A lone phenylalanine sits in a loop of the binding site on the target, an N-acetyltransferase domain-containing protein from Nitrosotalea. The site also takes in an N-terminal strand, the loop that follows it and the end of a helix. The binder is an antibody Fv. All structures and binding effects described here come from computational prediction, and none has been measured at the bench.

Target sequence: MRISYDINSNVKSSELAALFKNSGIRRPTNMGRIGKMITNSNLIISARKNGKLVGILRALSDFSYACYVSDLAVDRKYQDKGIGKELVKLVRKALGGNVMILLLSSKEADAFYPHVGFEKAENAWRLPRKK

Starting Fv: VH: EVQLQESGPSLVKPSQTLSLTCSVTGDSSLSIHWNWIRKFPGNKLEYMGYIFGEEFPKYNPSLKSRISITRDTSKNQYYLQLNSVTTEDTATYYCARLLGRDYKSYWGQGTTLTVSS VL: DVLMTQTPLSLPVSLGDQASISCRSSQSLLDDKGNNLLEWYLQKPGQSPKLLIYKASNRSSGVPDRFSGSGSGTDFTLKISRVEAEDLGVYYCFQSYQRPYTFGAGTKLELK

Backbone model:
Amino acid sequence: MRISYDINSNVKSSELAALFKNSGIRRPTNMGRIGKMITNSNLIISARKNGKLVGILRALSDFSYACYVSDLAVDRKYQDKGIGKELVKLVRKALGGNVMILLLSSKEADAFYPHVGFEKAENAWRLPRKK
Amino acid sequence: EVQLQESGPSLVKPSQTLSLTCSVTGDSSLSIHWNWIRKFPGNKLEYMGYIFGEEFPKYNPSLKSRISITRDTSKNQYYLQLNSVTTEDTATYYCARLLGRDYKSYWGQGTTLTVSS
Amino acid sequence: DVLMTQTPLSLPVSLGDQASISCRSSQSLLDDKGNNLLEWYLQKPGQSPKLLIYKASNRSSGVPDRFSGSGSGTDFTLKISRVEAEDLGVYYCFQSYQRPYTFGAGTKLELK
């Protein structure tokens, strides 16, 4: 299976919305809001098969100290084929070793992140979205 | 502002590896990707590839596996290697920080490299 | 790859003439935000390329008012209202919509 990875390439709101739906990740469906998420994220790694967006890592980073990964999503048809692991590896390569990478895992992904090198952050606090 | 300057040999023999250095000075705090572009005789420009951050390179497929772009952050330098060169690789080579969020583009002065026996 | 077709390849002018350079892309360069990811560069003899226009129509800092860019999608135009001697050189359009990024073949602006 050949997957092409790229960083900060142009990603359309429509294809990201489709990926969110096809991956089962809970994210907004409004195109304007998705557009803001893309525009204001400075670190996006895309995974494509034959031009189709099949995986994404969308993050915010200062490229010096910290990185927050807001989305890590893989199309259900392509899950368990190493795409998520490769996206994590590539964000570490782009950022280097001096940048902390932080995310919130879903229950479905709790087993995945330790296997790719994450440890639990017991000192994290979240102010929830009010909706 | 950032300044870029290319350095390396001006003459390379066919089948050898071309190696160039780009030295970066000035304020690069708004710069996260670093590019190589070349200009052939006859004025055609070719985008060769970039390195994003510390170790995420991406290359023009036209150069296949001949190209390598790497970076040494401690020296504020990044590098171009092009293997198995032919006379068709004769060009002026530029390093560049292309359009960023400051809406500016910065280019080195260029270095002319001739591939000849 | 996105093919960028520039016309003309050579544009002889007299000083003071209006000049117009066309660039056509093989696919749309318009993103979802309404930005055209198209740039214009000028390379004067003995110099490196200099950014003139970004996002199809915005002048880079320090670029004179006589330069203007227009167009959207696949068809773009650079105009120089009154050519000066310092404007001579080779003009390139450049797309940053899709990797690998690609340049047009260049338009040499030269005196008749």

Numbering runs sequentially along each chain and follows no antibody scheme. Binder residues carry VH or VL, and residues without a prefix belong to the target. Each mutant is made from and compared with the baseline, the best design so far.

## Mutant 1

With VH F52L and VH K58S, the Fv is predicted to bind far more weakly. In CDR-H2, VH F52 lies against target I7, N8, L43 and F63, while VH K58 hydrogen-bonds to the Y5 backbone. The mutant cannot be placed reliably on the target. Leucine may cover too little of the ring's largely hydrophobic patch, but the two swaps are not separated here.

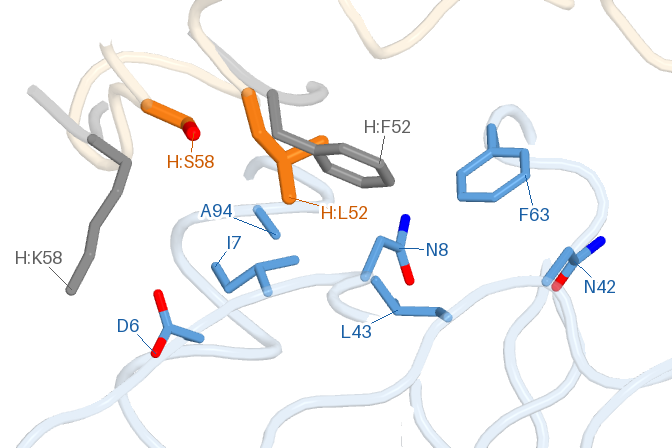
VH F52L and VH K58S near target I7, L43 and F63, with old side chains gray, new ones orange and target residues blue. Here and below, any dashes link polar atoms that lie close in one sampled model; the text follows the consensus of the predictions, so the two can differ.

## Mutant 2

VH H33K leaves predicted binding about the same. This CDR-H1 histidine has no consistent partner, whereas lysine touches target I7 and hydrogen-bonds to its backbone. Elsewhere, hydrogen bonds from VH Y50 to D6 and from VL R99 to I7 disappear, perhaps cancelling the gain. The swap is not kept.

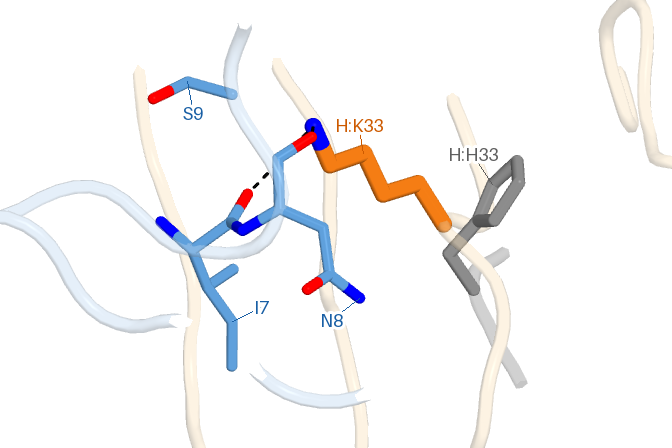
VH H33K beside target I7, N8 and S9.

## Mutant 3

Pairing VH Y50L with VL R99F makes little difference to the modelled strength of binding. Neither new residue holds on to the target, so the tyrosine's hydrogen bond and the arginine's salt bridge to D6 are lost. VH K58 forms its own salt bridge with D6 and reaches I7, which may compensate. The baseline stands.

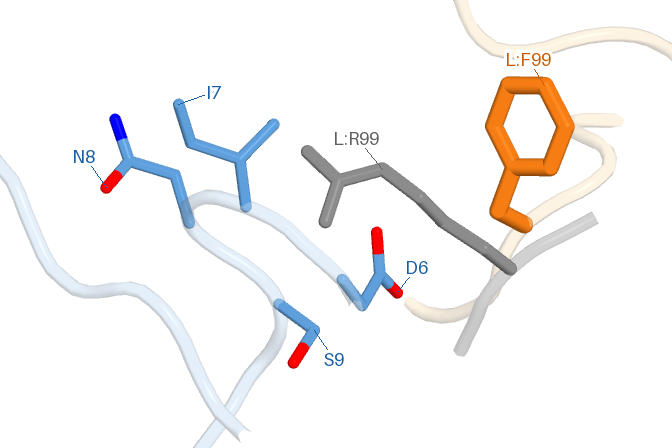
VL R99F with target D6, I7 and S9.

## Mutant 4

VH K58R with VL Q98S is expected neither to help nor to hurt. Arginine, another long, positively charged donor, preserves the hydrogen bond to the target Y5 backbone. VL position 98, in CDR-L3, makes no lasting contact in either form. Neither swap is carried forward.

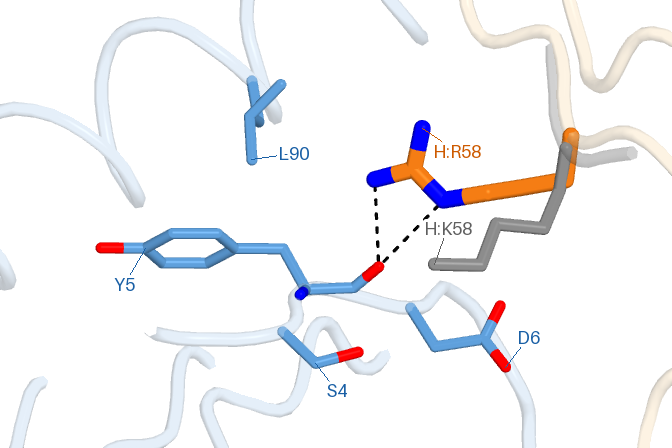
VH K58R next to target S4, Y5 and D6.

## Mutant 5

VH F52P with VH K58R is predicted to diminish binding greatly, and no dependable complex emerges. Since VH K58R is tolerated in mutant 4, proline is the likely cause. It removes the aromatic face that meets target I7 and F63, and may also distort CDR-H2.

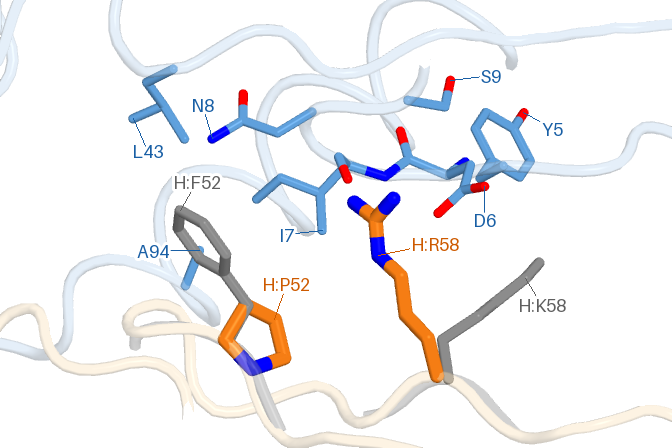
VH F52P and VH K58R, overlaid on the baseline pose near target Y5, I7 and L43.

## Mutant 6

The VH I32R mutant is predicted to bind far more tightly and becomes the baseline. Isoleucine touches target F63, yet arginine finds no stable partner. Instead, its CDR-H1 neighbours engage: VH S31 meets F63, and VH H33 hydrogen-bonds to the I7 backbone. Meanwhile VH F52 loses N8 and L43, and VL R99 its bond to I7. The loop may settle better, though the contacts do not fully explain so large a gain.

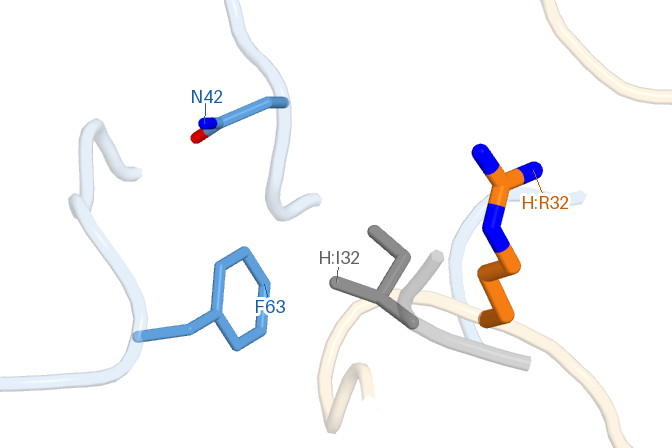
VH I32R with target N42 and F63.

## Mutant 7

With VH F56L and VL K33Q, the modelled interaction gets much weaker. VH F56 nestles among target D6, I7, I45, L90 and A94, spanning strand and helix. Leucine picks up K93 but no longer reaches D6 or I45. VL Q33 turns a glancing contact with T39 into a hydrogen bond. Poorer filling of the hydrophobic pocket is a plausible cause, although neither swap is isolated.

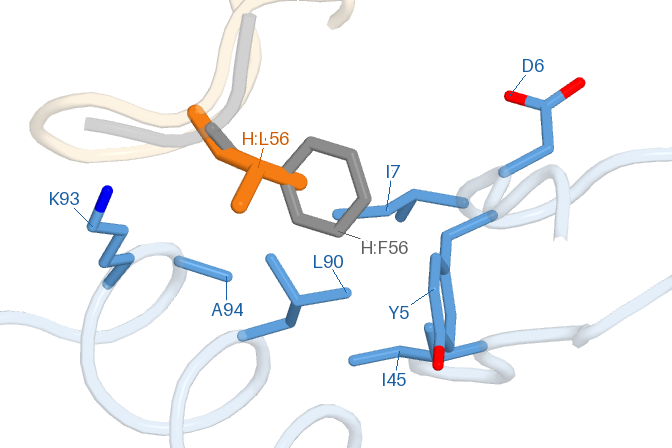
VH F56L among target I7, I45, L90 and A94.

## Mutant 8

VH G53V is expected to hurt badly. The glycine only grazes target A94, and with valine the Fv has no reliable placement. This part of CDR-H2 probably lacks room for a side chain, or needs a backbone shape that glycine adopts most easily.

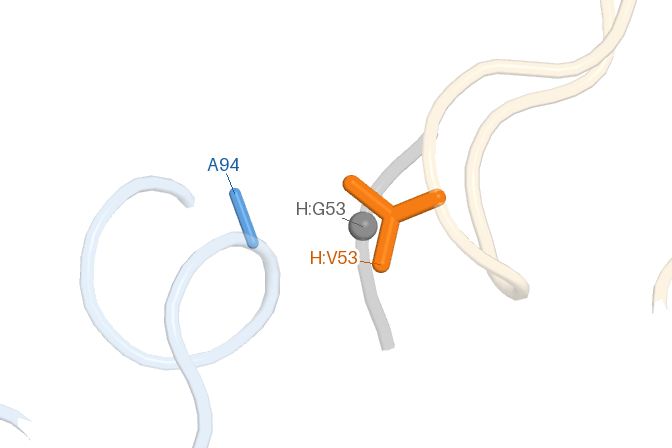
VH G53V beside target A94.

## Mutant 9

Together, VH E54Y and VL R99S are predicted to boost binding, and both enter the baseline. The tyrosine keeps the main-chain hydrogen bond with target A94 and the contact with G96, and adds L95, where a broad ring may suit the helix end. Serine replaces the salt bridge to D6 with a hydrogen bond. VH F52 also regains N8 and L43, and VL L37 meets N10. Either swap, or both, could be responsible.

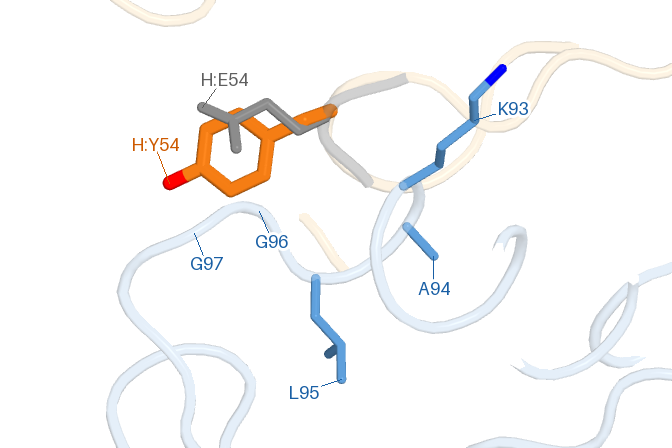
VH E54Y near target A94, L95 and G96.

## Mutant 10

With VH S31N and VH K58Y, the modelled interaction gets stronger, and both swaps are carried forward. Asparagine rests against target F63, as serine does. VH K58 by now hydrogen-bonds to S4 and the Y5 backbone, whereas tyrosine only brushes that strand. These contacts do not account for the improvement.

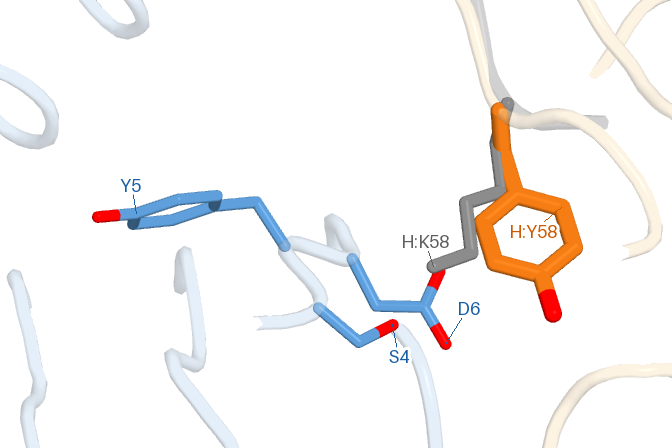
VH K58Y alongside target S4, Y5 and D6.

## Mutant 11

The VH F56Y mutant is predicted to bind much more weakly. Tyrosine stays against target I7, L90 and A94 and gains a hydrogen bond to the Y5 backbone, but loses close packing with Y5, D6 and I45. The added hydroxyl probably shifts the ring in a snug, nonpolar pocket, at a cost the new bond cannot repay.

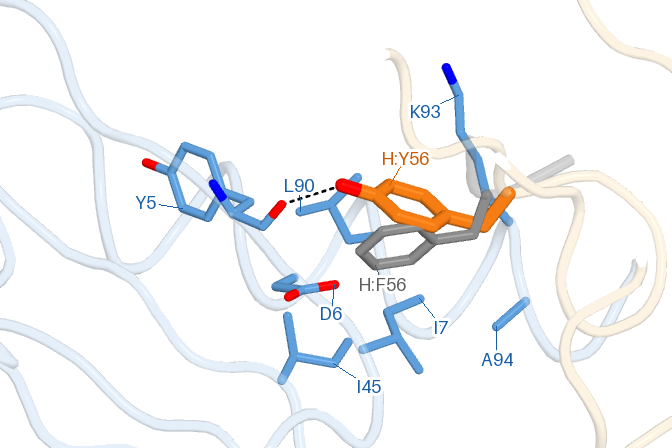
VH F56Y among target Y5, I7, I45 and L90.

## Mutant 12

VH Y58P is predicted to diminish binding sharply. Proline sits against target Y5 and L90, where tyrosine only skims the strand, while VH F52 loses touch with A94. The contacts alone explain little. Proline's constrained backbone and missing amide hydrogen may disturb the support for CDR-H2.

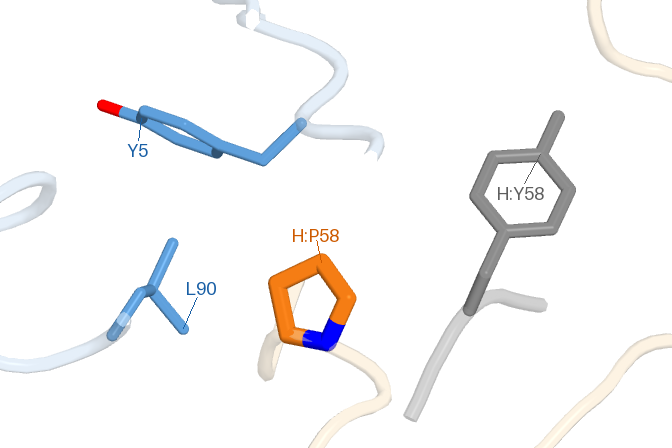
VH Y58P near target Y5 and L90, with the old binder overlaid on the new pose.

## Mutant 13

Combining VH F56D with VH Y58I is expected to hurt severely, and the complex is no longer modelled with confidence. Aspartate would put a small, charged group where the ring meets target I7, I45 and L90. That is the likelier problem, though isoleucine may contribute.

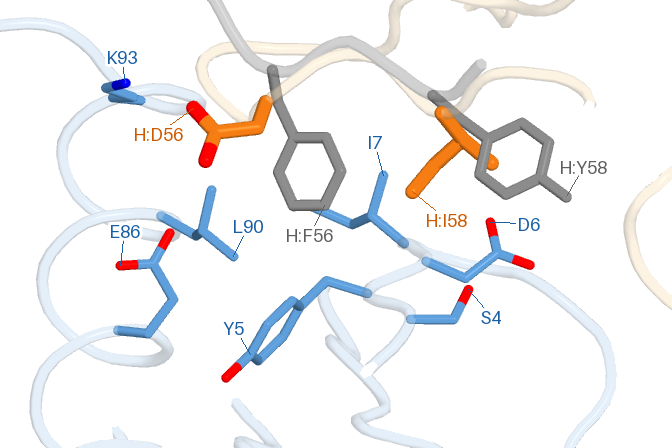
VH F56D and VH Y58I, overlaid on the baseline pose near target Y5, I7 and L90.

## Mutant 14

VH Y54N with VL D32G makes the modelled interaction far weaker. Asparagine retains the main-chain bond with target A94 but trades packing against L95 for a hydrogen bond to its backbone. In CDR-L1, glycine gives up the aspartate's contact with K12 and hydrogen bonds to S13, and VL L37 loses N10. The damage could arise in either chain.

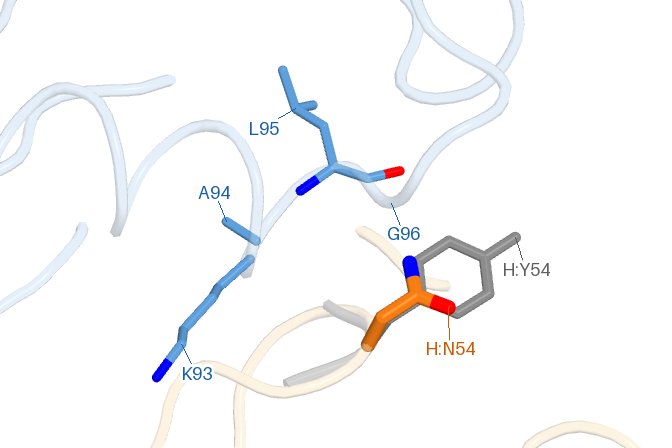
VH Y54N beside target A94, L95 and G96.

## Mutant 15

With VH Y50F and VH G53D, the Fv is predicted to bind far more weakly, and its placement becomes uncertain. Phenylalanine lacks the hydroxyl available for bonding to target D6 and the I7 backbone. However, mutant 3 tolerates losing VH Y50 in an earlier background, while replacing VH G53 alone is costly in mutant 8, so the aspartate is the stronger suspect.

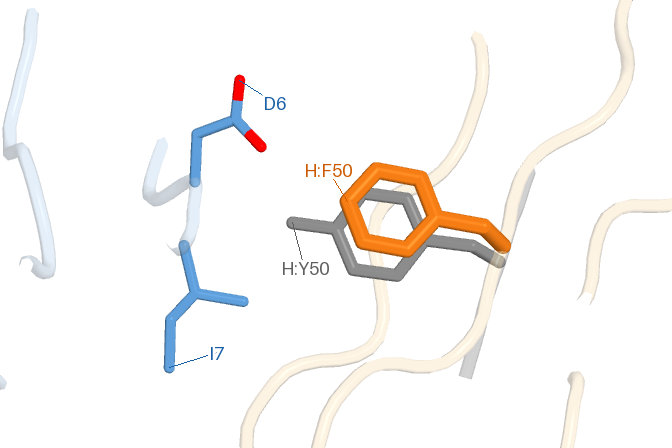
VH Y50F, overlaid on the baseline pose beside target D6 and I7.

## Mutant 16

VH H33Y with VH F56L is predicted to diminish binding greatly, leaving no trustworthy bound arrangement. The bulkier tyrosine may disrupt the histidine's hydrogen bond to the target I7 backbone, and leucine may underfill the I45 pocket, as suggested by mutant 7. Their effects cannot be separated.

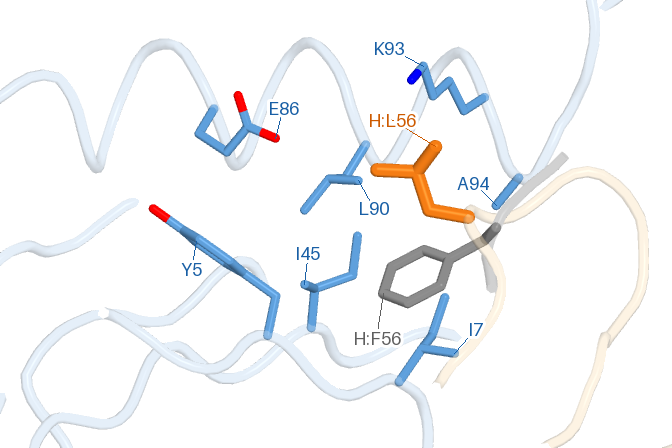
VH F56L, overlaid on the baseline pose among target I7, I45, L90 and A94.

## The final design and what the target favors

The best design overall is mutant 10, which carries VH S31N, VH I32R, VH E54Y, VH K58Y and VL R99S. It is predicted to bind far more tightly than the starting Fv, with a confidently modelled interface.

Final Fv: VH: EVQLQESGPSLVKPSQTLSLTCSVTGDSSLNRHWNWIRKFPGNKLEYMGYIFGYEFPYYNPSLKSRISITRDTSKNQYYLQLNSVTTEDTATYYCARLLGRDYKSYWGQGTTLTVSS VL: DVLMTQTPLSLPVSLGDQASISCRSSQSLLDDKGNNLLEWYLQKPGQSPKLLIYKASNRSSGVPDRFSGSGSGTDFTLKISRVEAEDLGVYYCFQSYQSPYTFGAGTKLELK

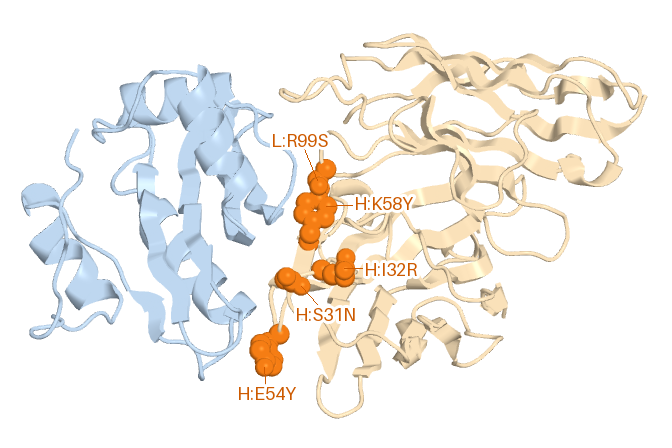
The whole final complex, with the target pale blue, the binder pale orange and side chains that differ from the start as orange spheres.

The predictions favor an aromatic CDR-H2 at the heart of the interface. VH F56 fills the pocket lined by target I7, I45, L90 and A94, VH F52 covers I7 and F63, and VH position 53 stays glycine. VH Y54 and VH E55 make main-chain hydrogen bonds to A94 and K93, with the tyrosine also resting against L95.

Around this core, the favored contacts are largely polar: VH H33 and VH Y50 bond to the I7 backbone, VL S99 to D6, and VL D32 to S13. Target D6 appears to accept several arrangements of partners. Arginine is strongly preferred to isoleucine at VH position 32, apparently through an indirect effect, whereas the other retained swaps are supported only as pairs.

The predictions argue against smaller, charged or hydroxyl-bearing replacements for VH F56, added bulk at VH G53, proline at VH positions 52 or 58, and removing VH Y54 and VL D32 together. An extra hydrogen bond is not expected to make up for a poorer fit in the hydrophobic pocket.